Substitutions in a nanobody against a PadR domain

The target is a PadR N-terminal domain-containing transcription regulator from Bacillota, and the sequence used here may be one domain of the full protein. The site centres on its beta strands and takes in a loop and parts of the flanking helices.

Target sequence: MDEKLRKTYLPMTETAFYILLSLIEPRHGYAIIENVAGMTKNRIKLGPGTIYGSLSKMSKDGLIQIIQEESNRKIYQITETGKEILHLEKTRIEELYRNTRGI

Starting nanobody (VHH): QVQLQESGGGLVQPGGSLRLSCAASGFTFSKSAMYWVRQAPEKGLEWVSTIFADGSMTYYKDSVKGRFTVSRDNAKNTLYLQMNSLKPEDAAQYYCAKFDKSKYGGGLTLRIFDYRGQGTQVTVSS

Structures and outcomes all come from a structure prediction model, so every effect on binding is a plausible estimate and none is a measurement. Numbering runs sequentially along each chain and follows no antibody scheme.

The target's strands supply Q65 to E69, K74, Q77 and I78, its loop supplies I24 to P26, and its helices supply S59, K60, E80 and K83. In the starting model, the binder's framework residue W47 lies across target P26, I67 and Q68. CDR2 covers the loop and the stretch from Q77 to K83, while CDR1 reaches Q65 and CDR3 meets Q65, I67 and T81. Each step is compared with the parent sequence, meaning the best design up to that point.

Step 1 makes S32P/Y35R in the binder's CDR1, and the variant ranks far worse. In the parent, S32 only grazes target E80, while Y35 hydrogen bonds to target Q65. The variant has no reliable pose from which to read new contacts. Proline restricts the backbone and arginine replaces a rigid ring with a flexible, charged chain, so either could be responsible.

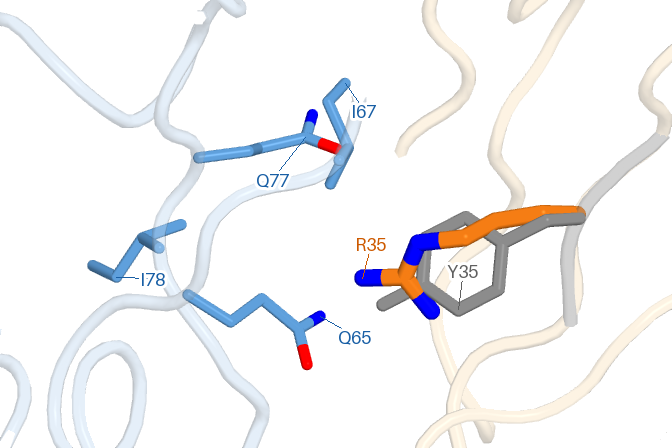
Y35R laid onto the parent pose near target Q65, I67 and Q77, with the old side chain gray, the new one orange and target residues blue. The close-ups each come from a single predicted structure, whose polar contacts are dashed; the text counts only contacts that most of the models share.

Step 2, L110G in CDR3, ranks better. Neither the leucine nor the glycine keeps a consistent contact with the target, so contacts do not explain the gain. Glycine may let the loop bend more easily. L110G is carried forward in the parent sequence.

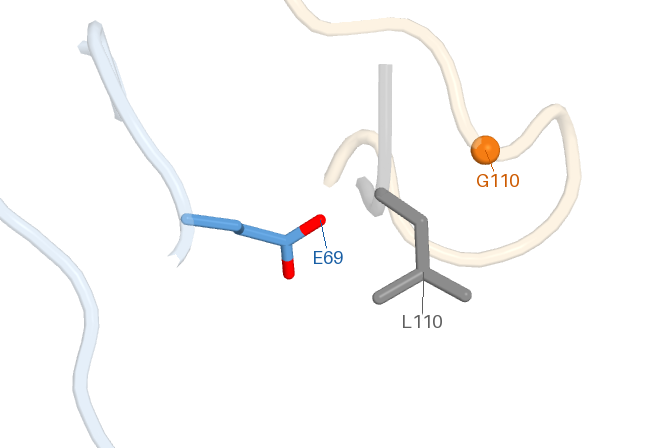
Binder L110G, shown with target E69.

With A33H/F113T, step 3 is far less likely to bind, by the model. Binder A33 in CDR1 rests against target E80, and F113 in CDR3 against target I67. The variant cannot be placed with confidence. Histidine may be too large for the alanine's space, and threonine offers I67 much less nonpolar surface, but the two effects cannot be separated.

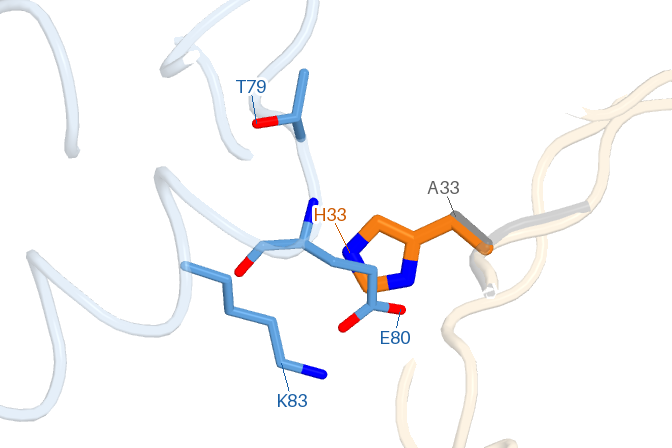
A33H on the parent pose, beside target T79, E80 and K83.

Step 4 combines Y35N/I112W and ranks far lower. The parent has the Y35 hydrogen bond to target Q65, and its CDR3 residue I112 lies along target I66, I67 and E69. No dependable complex emerges for the variant. Asparagine may fall short of Q65, and tryptophan may crowd the strand.

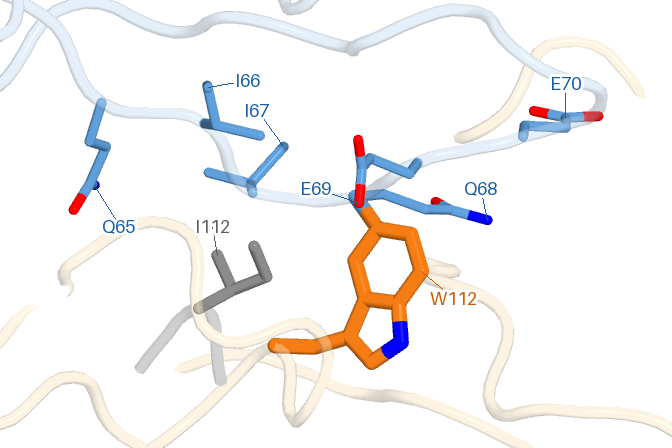
I112W beside the target stretch from Q65 to E70.

Y35H/Y104T, in step 5, ranks far worse. The replaced tyrosines meet different parts of the target, Y35 bonding to Q65 and Y104 in CDR3 leaning on K60. Without them the pose is uncertain. Histidine keeps a ring that can hydrogen bond, but it lacks tyrosine's reach, and threonine would cover less of the lysine.

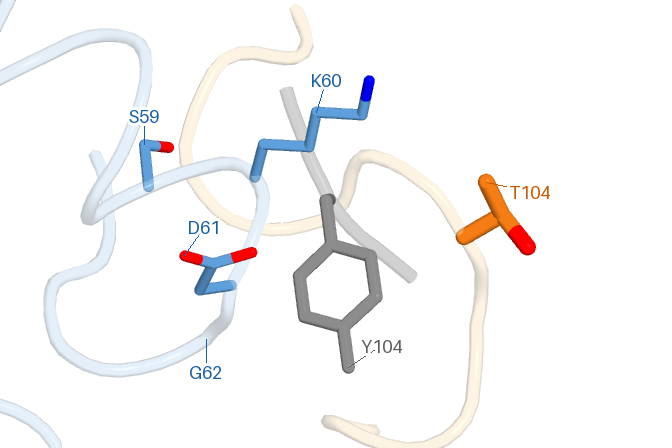
Y104T on the parent pose, near target S59, K60 and D61.

Step 6 introduces A33Y/I112N, which ranks far lower. Binder A33 touches target E80 and I112 lies against the strand around target I67, whereas the variant finds no convincing position. A bulky ring in a small space and a polar amide against isoleucines are both plausible causes.

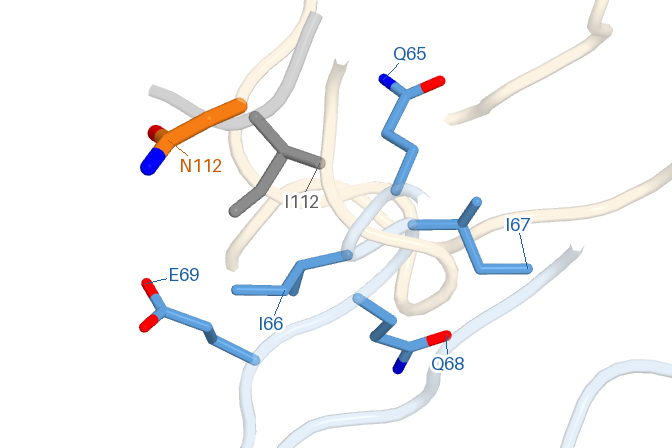
I112N on the parent pose, along target Q65 to E69.

Step 7 makes K101P/Y104R in CDR3 and is far more likely to bind, by the model. Binder K101 only brushes target T81 in the parent, and P101 has no lasting contact. R104 lies against target K60 as the tyrosine did, and binder I112 gains a contact with target Q68. Proline may hold the loop in a favorable shape, though the gain cannot be assigned to either substitution alone. Both join L110G in the parent sequence.

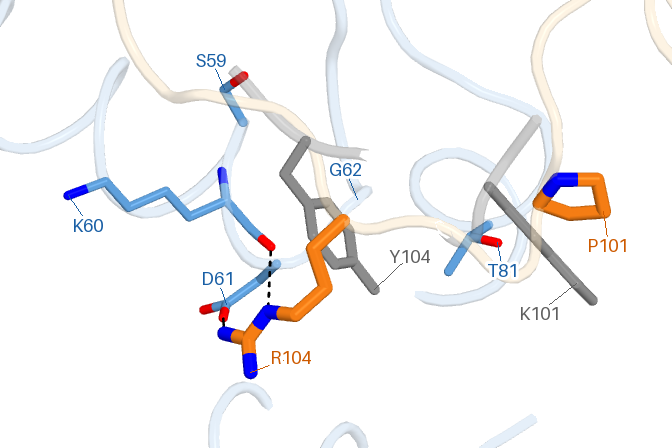
Y104R and K101P, with target S59 to G62 and T81.

For step 8 the substitutions are F52S/F99V, and the result ranks far worse. Binder F52 in CDR2 spreads over target Q77, I78, E80 and K83, and F99 in CDR3 covers target Q65 and I67. The model cannot settle the variant on the target, probably because the small replacements give up so much packing surface.

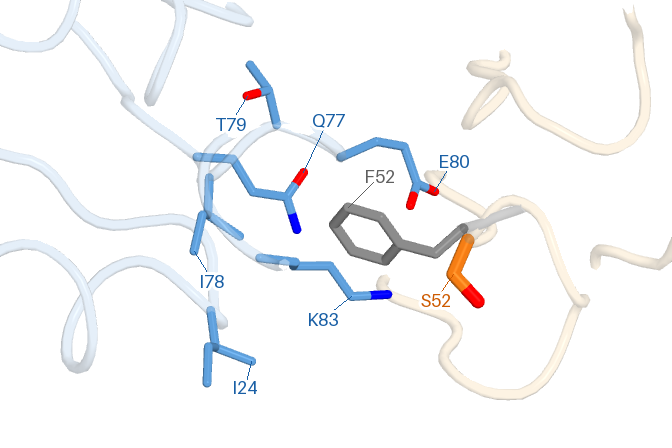
F52S on the parent pose, facing target Q77, I78, E80 and K83.

Step 9, F52Y/F99L, ranks far lower. Here the new contacts can be read. Y52 keeps the phenylalanine's partners and adds a hydrogen bond to the backbone of target I78, and binder L45 gains a backbone hydrogen bond to target Q68. L99 still touches target Q65 but trades I67 for T79. Losing the ring against I67, or partly burying a hydroxyl at position 52, may cost more than the added bonds return.

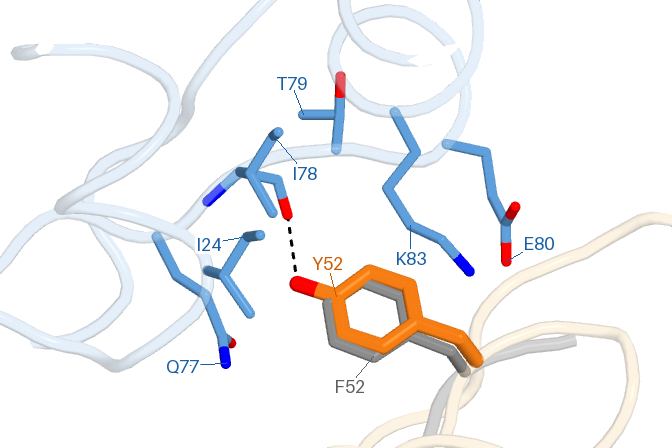
F52Y among target Q77, I78, T79, E80 and K83.

M57Q/P101D makes step 10 far less likely to bind, by the model. In the parent, M57 in CDR2 lies against target K83, and P101 has no regular partner. The variant's placement is unreliable. Glutamine may suit the lysine's hydrocarbon stem less well than methionine, while aspartate adds a charge and releases the proline's hold on the backbone.

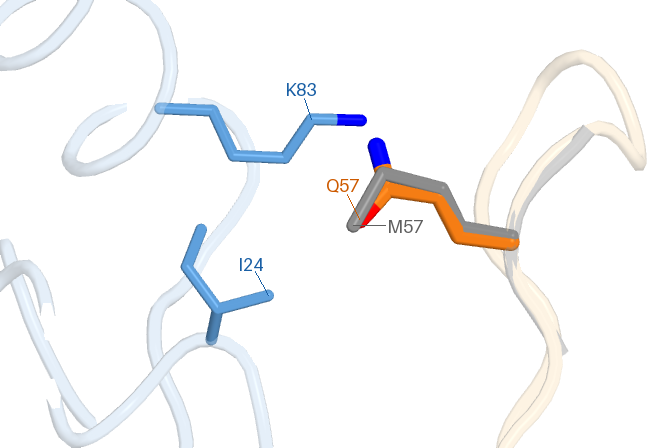
M57Q with target I24 and K83.

Step 11 tests Y59R/I112Y and ranks far worse. Binder Y59 in CDR2 covers the target loop from I24 to P26, and I112 runs along target I66 to E69. With no trustworthy pose for the variant, the reasons are conjecture: arginine may cover the loop poorly, and tyrosine may be too long to fit against the strand.

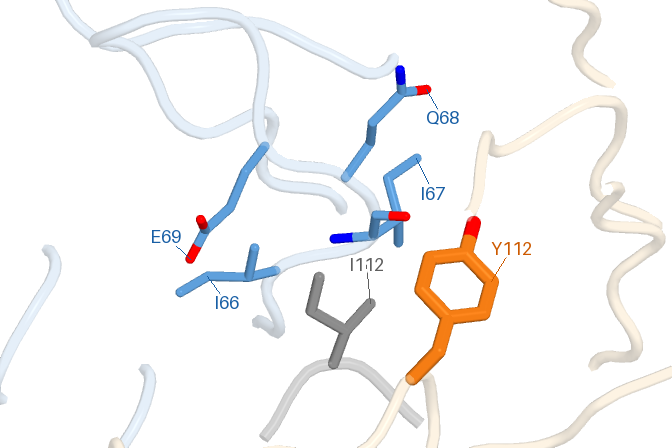
I112Y on the parent pose, next to target I66 to E69.

In step 12, F52Y/P101K ranks far lower. The parent's F52 sits on target Q77, I78, E80 and K83, while P101 holds no steady contact, and the variant is not docked with any certainty. Both designs with Y52 fare badly, as do both that remove P101, but each carries a second substitution, so the blame remains open.

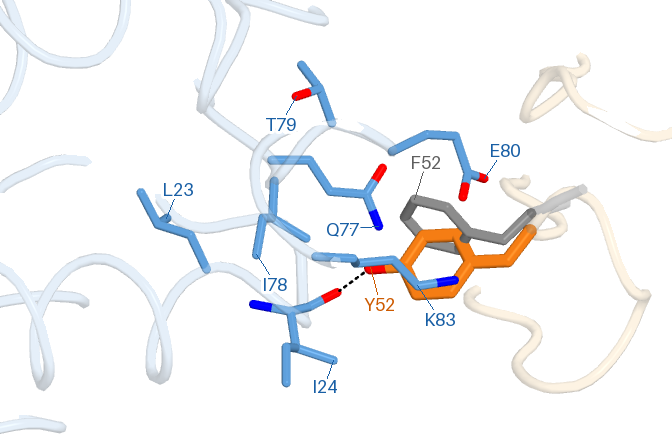
F52Y with target I24, Q77 to E80 and K83.

Step 13 makes Y35Q alone, and it ranks far worse. The parent's hydrogen bond to target Q65 gives way to an unresolved pose. Glutamine can also donate and accept hydrogen bonds, which suggests that the tyrosine's shape and the placement of its hydroxyl matter more than polarity as such.

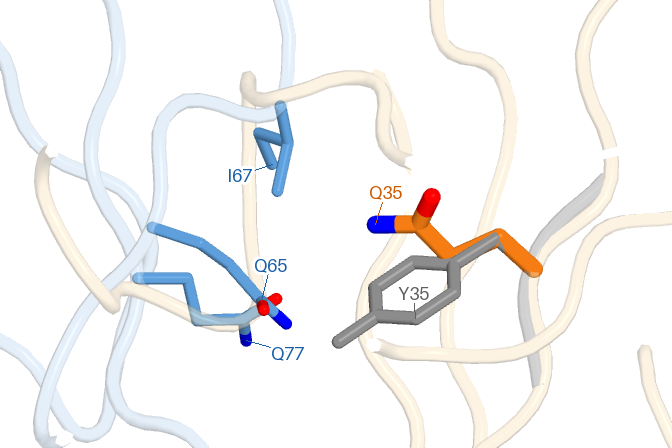
Y35Q on the parent pose, near target Q65, I67 and Q77.

I112N by itself, in step 14, is far less likely to bind, by the model. Isoleucine fits against target I66, I67, Q68 and E69, and with asparagine no credible complex forms. The two are similar in size, so the loss of nonpolar character is the likely cause. This substitution could be enough to account for step 6.

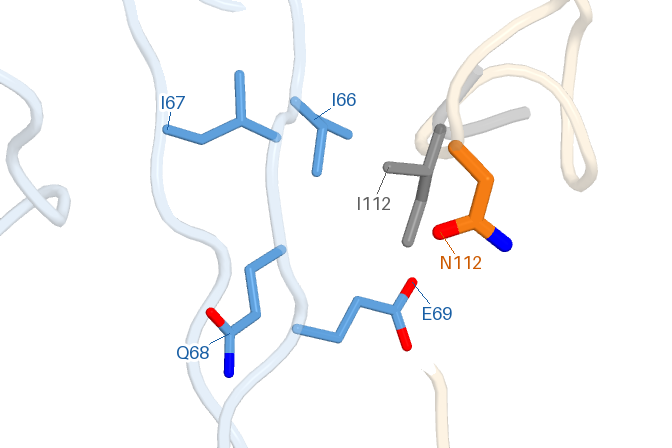
I112N on the parent pose, against target I66 to E69.

Step 15 is A33K, which ranks far lower. The alanine's methyl group touches target E80, and although lysine might seem a natural partner for that glutamate, the variant has no well-defined pose. Together with the histidine and tyrosine variants, this suggests that there is little room at position 33.

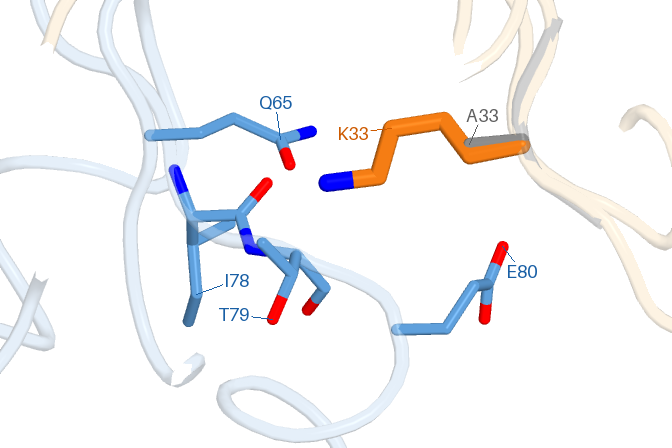
A33K on the parent pose, with target Q65, I78, T79 and E80.

Y35W, the substitution in step 16, ranks far worse. The tyrosine that bonds to target Q65 becomes a larger ring system with no hydroxyl, and the model loses confidence in the complex. Aromatic character alone appears insufficient. Arginine, asparagine, histidine and glutamine also occur here only in much poorer designs, consistent with a specific fit for tyrosine.

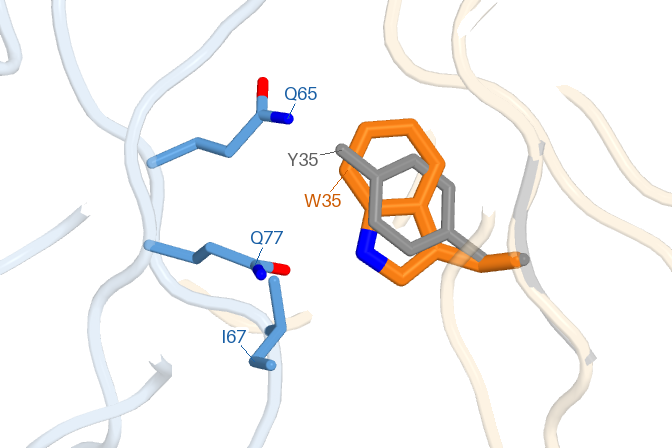
Y35W on the parent pose, beside target Q65, I67 and Q77.

Step 17 pairs G55P/R104K and ranks higher. Binder position 55 in CDR2 has no persistent target contact before or after, and K104 only skims target K60, where arginine lay against it. The contacts offer no explanation for the gain, although proline might steady the CDR2 turn. Both substitutions enter the parent sequence.

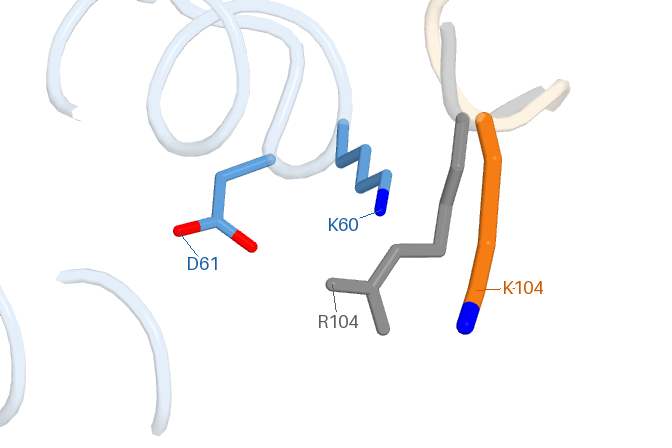
R104K with target K60 and D61.

Step 18, Y59W, ranks worse. The tyrosine rests on target I24 and E25, whereas tryptophan hydrogen bonds to the backbone of I24. Elsewhere, binder F52 exchanges target Q77 for T79, W47 loses its packing against target Q68, and G107 loses its backbone hydrogen bond to target S59. The larger ring seems to shift the binder enough to loosen distant contacts.

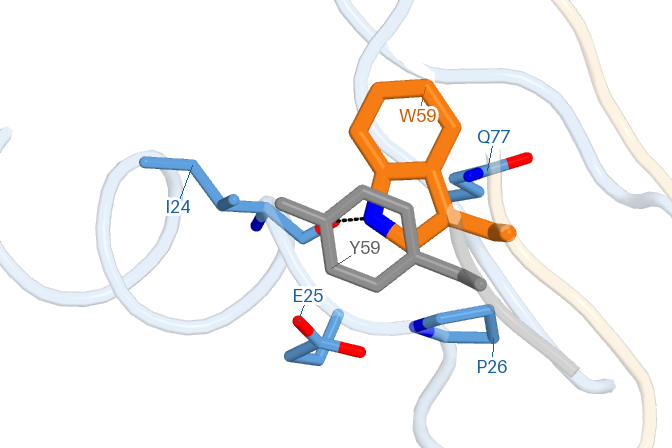
Y59W beside target I24, E25, P26 and Q77.

With F99G/G105Q in CDR3, step 19 is less likely to bind, by the model. F99 covers target Q65 and I67, and glycine keeps neither contact. G105 forms a backbone-to-backbone hydrogen bond with target S59, whereas Q105 only brushes target S59, K60, I64 and Q65. Binder W47 also loses its packing against target Q68. The missing ring, a reshaped loop or both could explain the drop.

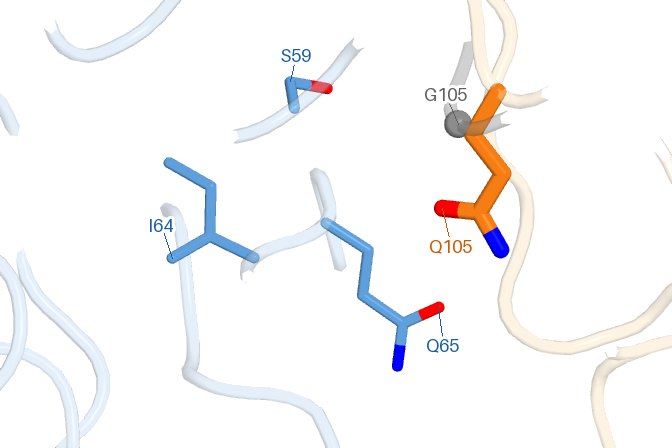
G105Q with target S59, I64 and Q65.

The best design overall is the one from step 17. It differs from the start by G55P/K101P/Y104K/L110G, ranks far better than the start and has a confidently predicted interface.

Final sequence: QVQLQESGGGLVQPGGSLRLSCAASGFTFSKSAMYWVRQAPEKGLEWVSTIFADPSMTYYKDSVKGRFTVSRDNAKNTLYLQMNSLKPEDAAQYYCAKFDPSKKGGGLTGRIFDYRGQGTQVTVSS

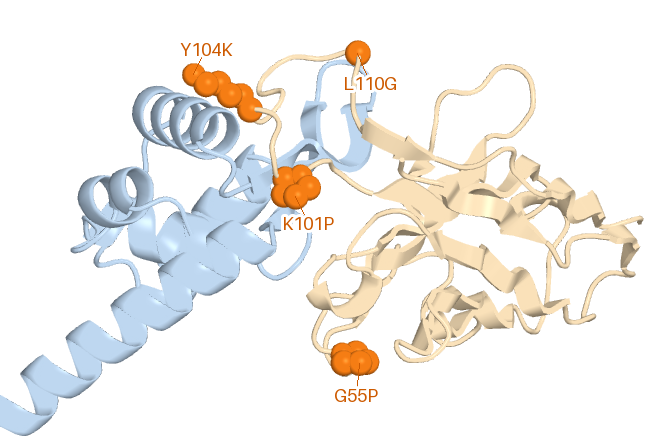
The final complex, with the target pale blue, the binder pale orange and the side chains that differ from the start as orange spheres.

The predictions favor a binder that covers the strand around target I67 with nonpolar side chains, here W47, F99, I112 and F113. The evidence is clearest for I112, where a polar replacement alone is very costly. On the neighboring surface, binder F52 lays its ring over target Q77, I78, E80 and K83, supported by M57 against K83 and by hydrogen bonds from T50 to Q77 and from the A53 backbone to E80. Binder Y59 suits the target loop at I24 and E25, and G105 and G107 bond to target S59 through their backbones.

In CDR1, the model prefers a small residue at 33 and tyrosine at 35, although the Y35 bond to target Q65 is not among the final design's steady contacts. The gains come from positions with little or peripheral contact: glycine at 110 and, as members of paired substitutions, prolines at 55 and 101 and a basic residue at 104. The predictions argue against adding bulk at 33 or 59, replacing Y35, making 112 polar or shrinking the interface phenylalanines, and they do not reward a new hydrogen bond that comes at the expense of existing packing.